Side-chain edits to an antibody Fv against a beta helix protein

The starting design was an antibody Fv directed at a right-handed beta helix domain-containing protein from unclassified Methylococcaceae.

Target: MYELTVSGDIEIYGYEIAIDDLKGINVQDSYIGRNLIVESNAVRNINLAYNQVGKNIIVKRNDTIASMWVEGNTAGNRVVCKGNIPVPTNNKANFAPKGVEGQCADLI

Starting design: VH: QVQLVQSGAEVKKPGASVKVSCKASGYTFTHQSIHWVRQAPGQGLEWMGRIEPEEGRAKYAPRLQDRVTMTRDTSTSTVYMELSSLRSEDTAVYYCAREKKRKIDYWGQGTTVTVSS VL: DVVMTQSPLSLPVTLGQPASISCKSSQSLVDFGGGTYLNWFQQRPGQSPRRLIYEASKRSSGVPDRFSGSGSGTDFTLKISRVEAEDVGVYYCMQNLYVPFTFGQGTRLEIK

Here is the predicted structure of the unmutated complex.
Amino acid sequence: MYELTVSGDIEIYGYEIAIDDLKGINVQDSYIGRNLIVESNAVRNINLAYNQVGKNIIVKRNDTIASMWVEGNTAGNRVVCKGNIPVPTNNKANFAPKGVEGQCADLI
Amino acid sequence: QVQLVQSGAEVKKPGASVKVSCKASGYTFTHQSIHWVRQAPGQGLEWMGRIEPEEGRAKYAPRLQDRVTMTRDTSTSTVYMELSSLRSEDTAVYYCAREKKRKIDYWGQGTTVTVSS
Amino acid sequence: DVVMTQSPLSLPVTLGQPASISCKSSQSLVDFGGGTYLNWFQQRPGQSPRRLIYEASKRSSGVPDRFSGSGSGTDFTLKISRVEAEDVGVYYCMQNLYVPFTFGQGTRLEIK
Repeated sequence: MYELTVSGDIEIYGYEIAIDDLKGINVQDSYIGRNLIVESNAVRNINLAYNQVGKNIIVKRNDTIASMWVEGNTAGNRVVCKGNIPVPTNNKANFAPKGVEGQCADLI
Repeated sequence: QVQLVQSGAEVKKPGASVKVSCKASGYTFTHQSIHWVRQAPGQGLEWMGRIEPEEGRAKYAPRLQDRVTMTRDTSTSTVYMELSSLRSEDTAVYYCAREKKRKIDYWGQGTTVTVSS
Repeated sequence: DVVMTQSPLSLPVTLGQPASISCKSSQSLVDFGGGTYLNWFQQRPGQSPRRLIYEASKRSSGVPDRFSGSGSGTDFTLKISRVEAEDVGVYYCMQNLYVPFTFGQGTRLEIK
């Protein structure tokens, strides 16, 4: 997903891929009017980058073979990361006035 | 300052199990993963797995996954690595190490486990 | 698994002279965010490993500037511009992009 505008929620849940599959989850440079929710996925990579999200960014219990990025996002409420393997990383700060929490607390 | 302190040396017979502890301090324990890496005498380093302490979810190296279990106790900021069905080739120094932002940055002092018949 | 191959495996060096260690990976260590997931560790005799270099070329805090890393993709190099007596030990490259994380065989640096 790239340069999208969505008035409601985006929820990405329960994807599993074979270990040799190169597919991942990418939500980048997008406007999301409510929540961005990425939970319980087993994929090669996750990249949530440079999004404007009206409410919360929620990243829970995801497994990646390679990388997990949560970077440069602006949320209206919170960014919450919990139970992910690996722990998410960033090069650019995330912003959320009500907190960047859990595994992502140092990504500010 | 970040510190990882491991339990003492162990001597085991083949077929037994060993459980090594790693107590973390100087950071928020539940926010960062802990890895286990071992080194047989005169050999290189082998990654065994990692655990994220908040929910206790772990991922293991495939060749060890049948024998290794990683757990944690959040009240004591301690992770555990248990290796079962020990063999002589499991004789090694076992290290815990912290990961922050995909960087393994602090290591425990190591725990020698000797498996002898 | 990503295979990490170091050369040389033994490196006798004269004090004050440069040293160079090669590491090759069986797969690219660049993710689609552009980051390079190659690290160099030093293990002095009787000690735990210590990270020298992360992201192929970035020096960890407290590491002398005589250590430098370079390379991208699959080919990487650790250089020591002037070897000192305290540099004796074993040097490992490690990839941390793909599980399981894997190390090179190690390069033993000795003063001749």

Binder residues are marked HC (heavy chain) or LC (light chain), and numbering is sequential along each chain. All structures and binding effects came from computation, not experiment.

The heavy chain lay mainly across the target's loops. In CDR-H2, HC Glu55 and HC Arg57 formed salt bridges with target Arg61 and Asp63, respectively. In CDR-H3, HC Lys100 paired with target Asp106. The light chain reached the strands at target Asn47, Ser67 and Trp69, while LC Val99 made a backbone hydrogen bond with target Ile65. This design was the first incumbent, the best so far, on which the next candidate was built.

1. For LC Y37N, the predicted verdict was an impaired binder. LC Tyr37 had only grazed target Trp69, and the candidate could not be placed reliably. So small a contact hardly explained the loss, though the ring may have supported the neighbouring binder loops.

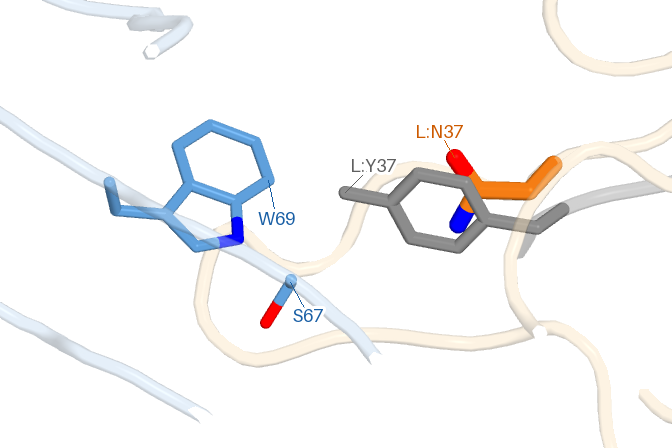
LC Y37N near target Ser67 and Trp69, with the old side chain gray, the new one orange and target residues blue. Here and below, any dashes link polar atoms that lie close in one sampled model; the text follows the consensus of the predictions, so the two can differ.

2. With HC R57L/K101S, computed binding strength shrank. HC Arg57 had paired with target Asp63 and hydrogen-bonded to the Gly83 backbone, while HC Lys101 had bonded to target Asn90. No dependable pose emerged. Losing long, positive side chains near target aspartates was a plausible cause, but neither edit was tested alone.

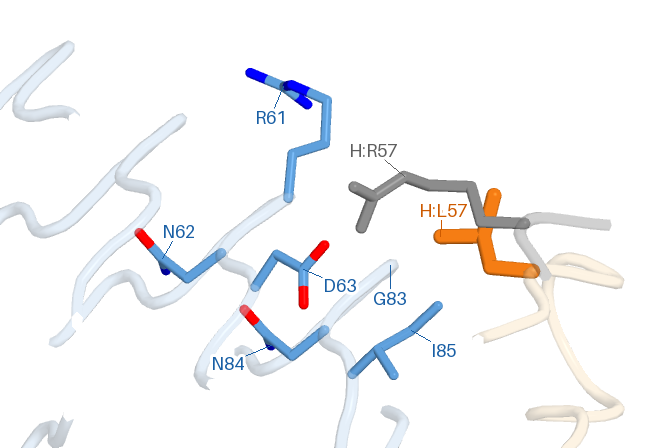
HC R57L beside target Arg61, Asp63 and Gly83.

3. The HC E54D mutant was expected to bind more avidly than the incumbent, and replaced it. Glutamate had merely rested against target Lys82, whereas aspartate formed a salt bridge with it and a hydrogen bond to the target Gly83 backbone. Removing a methylene apparently positioned the same charge better. Elsewhere, HC Arg102 traded its bond to target Ala66 for contacts with Trp69, Thr89 and Asn90.

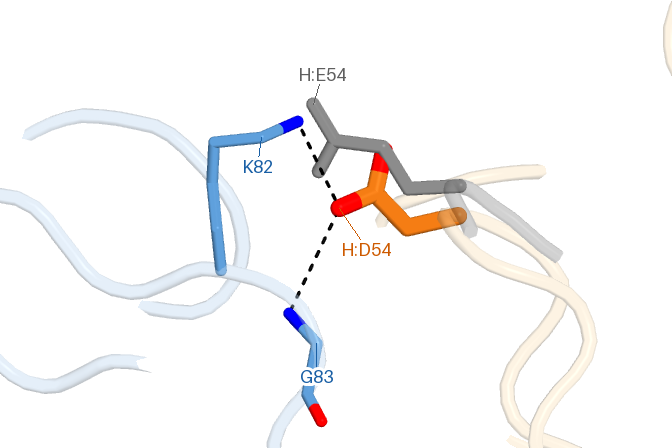
HC E54D with target Lys82 and Gly83.

4. LC G33V probably bound worse than the incumbent, according to the prediction. The glycine had lain just within reach of target Trp69, Glu71 and Asn91. With no trustworthy pose for valine, one could only infer that a branched, nonpolar group suited this loop or its partly polar surroundings poorly.

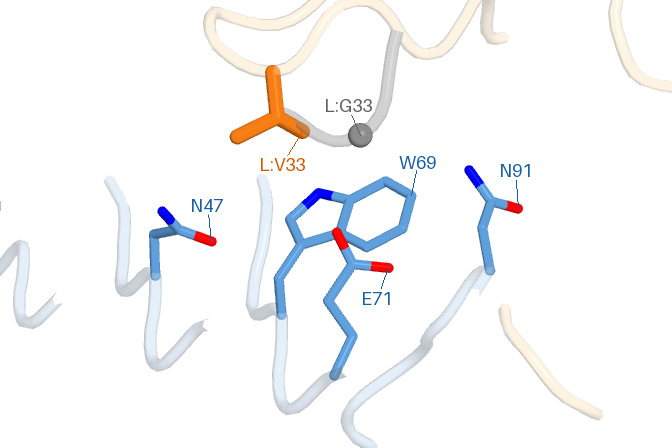
LC G33V among target Asn47, Trp69, Glu71 and Asn91.

5. HC H31D was judged a severely impaired binder in the modelling. The histidine had sat against target Gly102 and hydrogen-bonded to its backbone. The candidate's placement was uncertain, but aspartate may have lost that bond while bringing negative charge toward target Asp106.

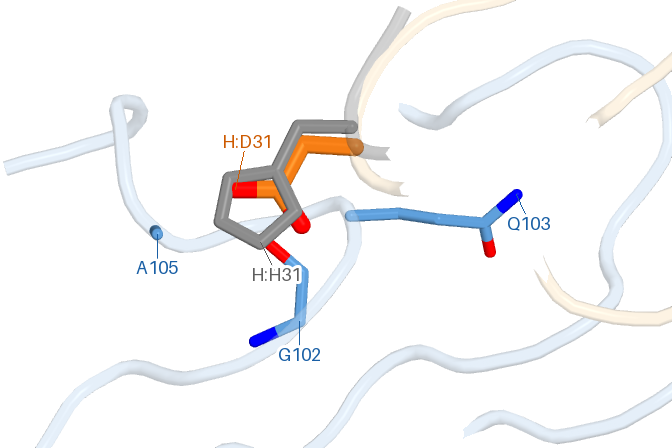
HC H31D next to target Gly102, Gln103 and Ala105.

6. For HC D54E/R102H, predicted binding strength fell steeply, and no clear pose remained. The first edit undid the favourable aspartate at target Lys82. The second removed an arginine that had contacted target Trp69 and bonded to Thr89, Asn90 and Asn91. The reversal likely contributed, leaving histidine's share unknown.

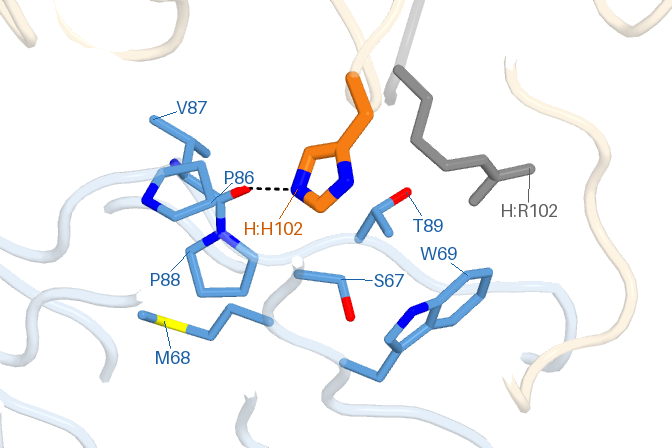
HC R102H with target Ser67, Trp69, Val87 and Thr89.

7. HC S33N/LC G33K was expected to bind far more avidly, and became the incumbent. HC Asn33 hydrogen-bonded to the backbone of target Val87, which serine had only brushed. LC Lys33 reached where glycine could not, lying against target Trp69, bonding to Asn47 and forming a salt bridge with Glu71. Its hydrocarbon stem and charged tip seemed well matched to an aromatic ring beside an acid, although the gain belonged to the pair of edits.

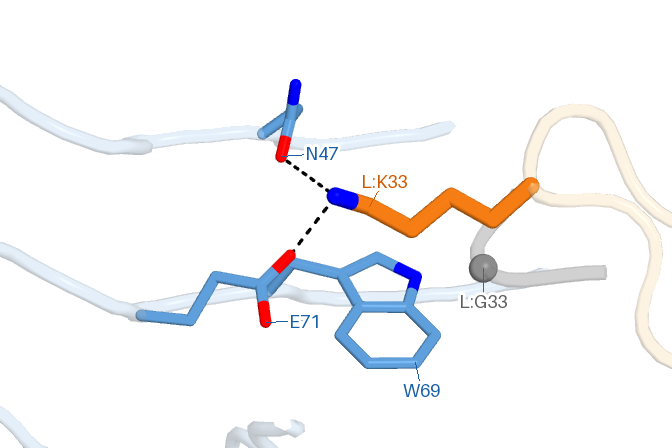
LC G33K with target Asn47, Trp69 and Glu71, the old binder laid onto the new pose.

8. LC L97Y probably bound much worse, as modelled. Leucine had skimmed target Ile65 and Ala66, whereas tyrosine leaned on target Val87. Meanwhile HC Arg50 lost contacts with target Thr64 and Pro86, and HC Arg102 left target Ser67. The larger ring appeared to gain its contact at the heavy chain's expense.

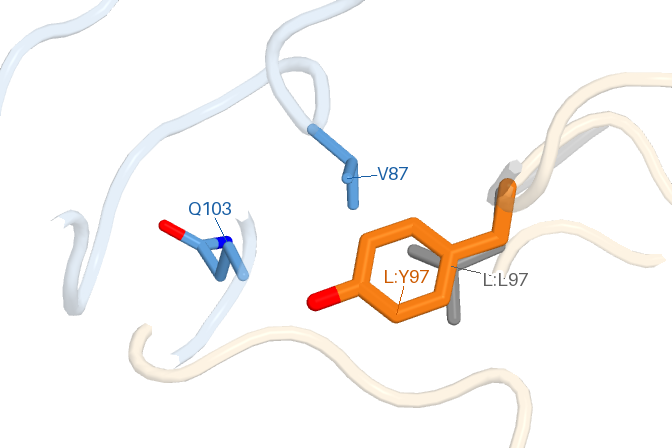
LC L97Y with target Val87 and Gln103, the old binder superimposed on the new pose.

9. For HC N33S/LC Y98L, the computed verdict was an improved binder, and both edits were carried forward. LC Leu98 gave up tyrosine's hydrogen bond to target Arg44 and settled against Ile65 and Ala66, a nonpolar patch plausibly suited to leucine. Restoring HC Ser33 sacrificed the bond to target Val87, while HC Gln32 gained one to target Asp106. The asparagine was thus dispensable here, though neither edit's effect was isolated.

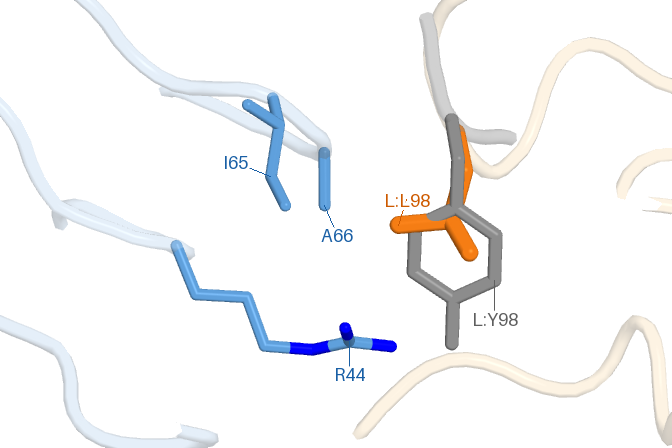
LC Y98L beside target Arg44, Ile65 and Ala66.

10. With LC L97A, predicted binding strength stayed about level, and the incumbent was kept. Alanine, like leucine, scarcely reached target Ile65 and Ala66. Together with the tyrosine result, this suggested a position that tolerated trimming better than added bulk.

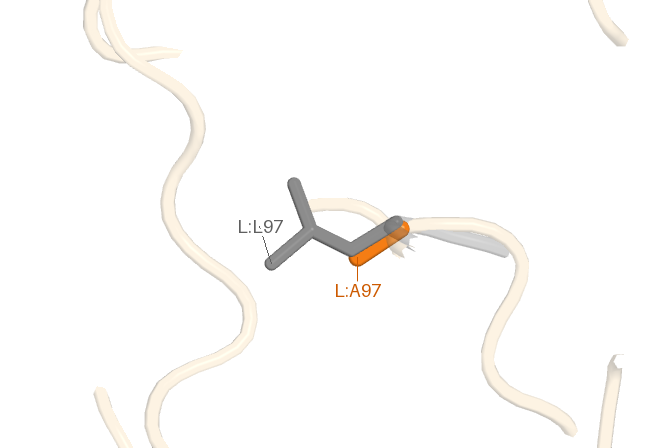
LC L97A, with no target residue near enough to be drawn.

11. HC R102H/LC K33N was expected to bind less avidly than the incumbent. Histidine retained arginine's contacts with target Ser67 and Thr89, adding Met68, Pro86 and a bond to the Val87 backbone. LC Asn33, however, lost lysine's links to target Asn47 and Glu71 and hardly met Trp69. The salt bridge from HC Lys100 to target Asp106 also disappeared. Histidine's new contacts apparently could not offset these losses.

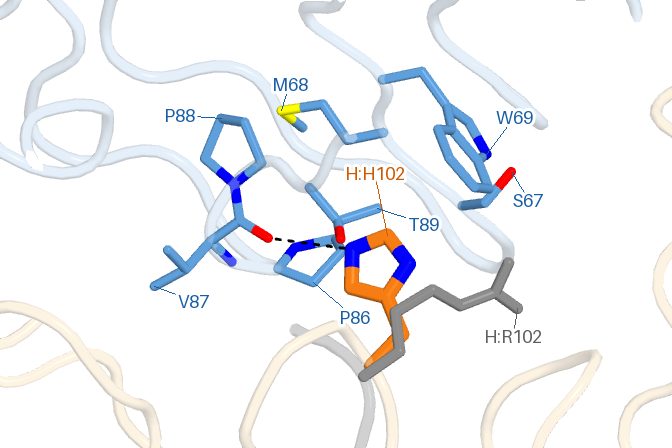
HC R102H among target Ser67, Met68, Pro86, Val87 and Thr89.

12. By the prediction, HC E52L/LC K33M probably bound far worse. HC Glu52 had rested on target Gly83, and LC Lys33 had paired with target Glu71. Uncharged methionine could not preserve that salt bridge, but with two edits and an unresolved pose, the cause remained open.

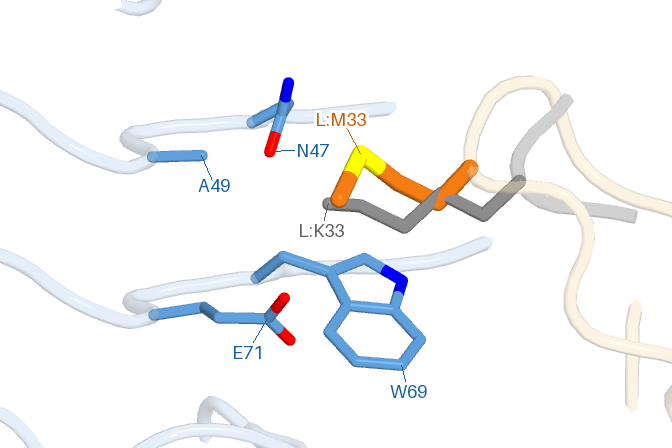
LC K33M near target Asn47, Ala49, Trp69 and Glu71.

13. The modelled verdict on LC F32Y/K33M was a greatly impaired binder. Tyrosine kept phenylalanine's contacts with target Asn45 and Asn47 but lost Trp69. Methionine still lay against target Trp69, without lysine's bonds to Asn47 and Glu71, and HC Lys100 again lost its salt bridge. This suggested that a nonpolar stem alone was insufficient, though tyrosine's hydroxyl may also have cost something.

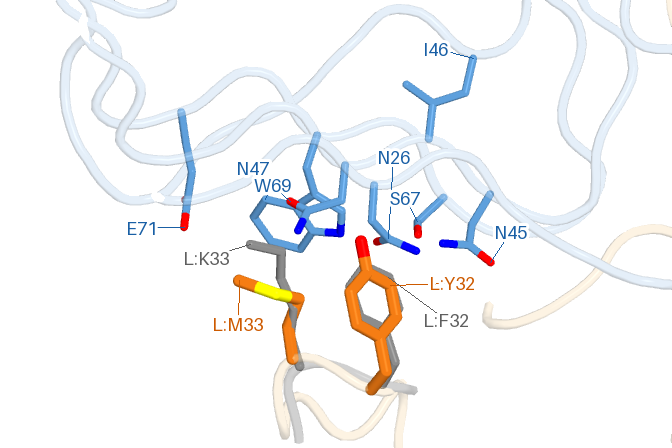
LC F32Y/K33M with target Asn45, Asn47, Trp69 and Glu71.

14. For HC R57I/LC K33M, computed binding strength dropped sharply, and no reliable placement was found. Both edits exchanged a positive side chain for a nonpolar one, removing the groups that had paired with target Asp63 and Glu71. Lost charge pairing was the likely explanation.

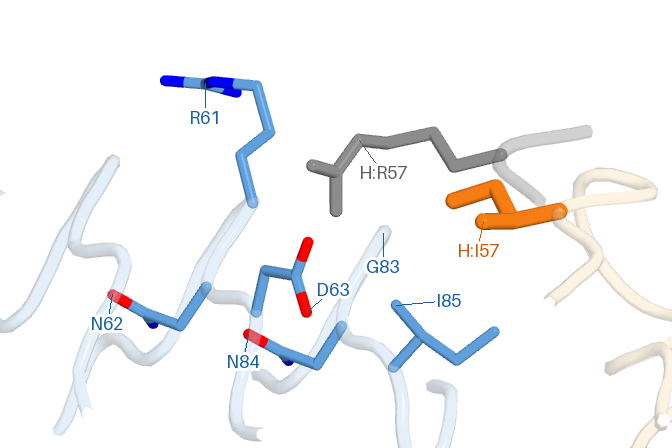
HC R57I near target Arg61, Asp63, Gly83 and Ile85.

15. The HC E55W mutant was expected to bind far less avidly than the incumbent. Glutamate had paired with target Arg61 and touched Gly83. With tryptophan, the binder adopted a different pose, placing the ring against target Asn45 and Asn47. Lost charge, added bulk or both may have disfavoured the original arrangement.

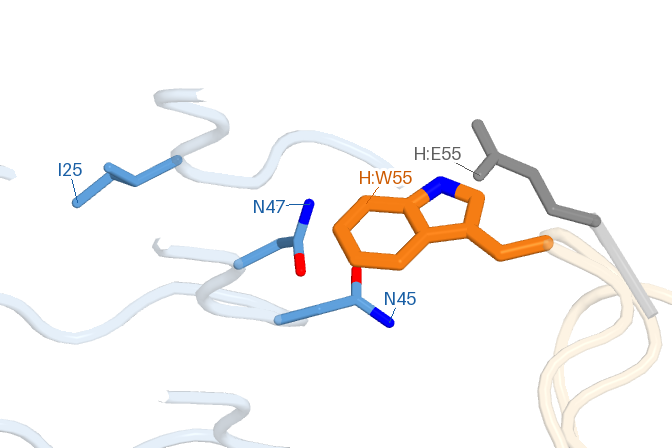
HC E55W with target Ile25, Asn45 and Asn47, the old binder overlaid on the new pose.

The best design overall was candidate 9, predicted to bind far better than the start. It differed from the start by HC E54D and LC G33K/Y98L.

Final design: VH: QVQLVQSGAEVKKPGASVKVSCKASGYTFTHQSIHWVRQAPGQGLEWMGRIEPDEGRAKYAPRLQDRVTMTRDTSTSTVYMELSSLRSEDTAVYYCAREKKRKIDYWGQGTTVTVSS VL: DVVMTQSPLSLPVTLGQPASISCKSSQSLVDFKGGTYLNWFQQRPGQSPRRLIYEASKRSSGVPDRFSGSGSGTDFTLKISRVEAEDVGVYYCMQNLLVPFTFGQGTRLEIK

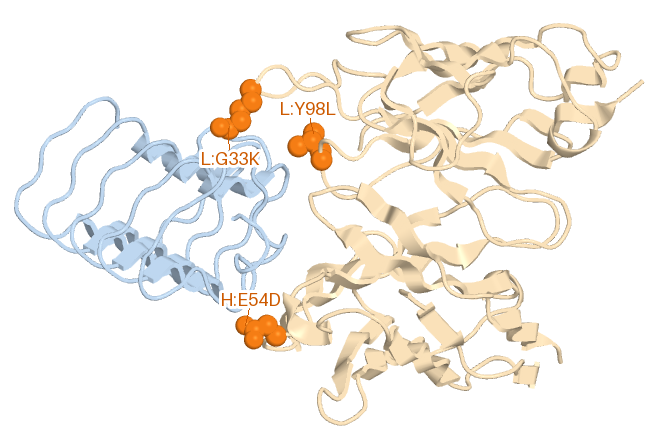
The final complex, with the target pale blue, the binder pale orange and the side chains that differ from the start as orange spheres.

The predictions favoured a binder that matched the target's scattered charges with side chains of suitable reach. In CDR-H2, that meant a short acid, HC Asp54, for target Lys82, HC Glu55 for target Arg61, and the positive HC Arg57 and Lys59 for target Asp63. HC Lys100 and Gln32 engaged target Asp106, HC His31 bonded to the target Gly102 backbone, and HC Lys101 and Arg102 reached target Asn90 and Thr89.

On the light chain, they favoured a long, positive LC Lys33 across target Trp69 to Glu71, the aromatic LC Phe32 beside it, and nonpolar LC Leu98 and Val99 at target Ile65. Several of these preferences rested on paired edits or on contacts alone. The clearest changes to avoid were an acid at HC 31, large rings at HC 55 or LC 97, valine at LC 33 and asparagine in place of LC Tyr37. Every candidate that removed the charge of HC Arg57 or LC Lys33 was also predicted to bind worse.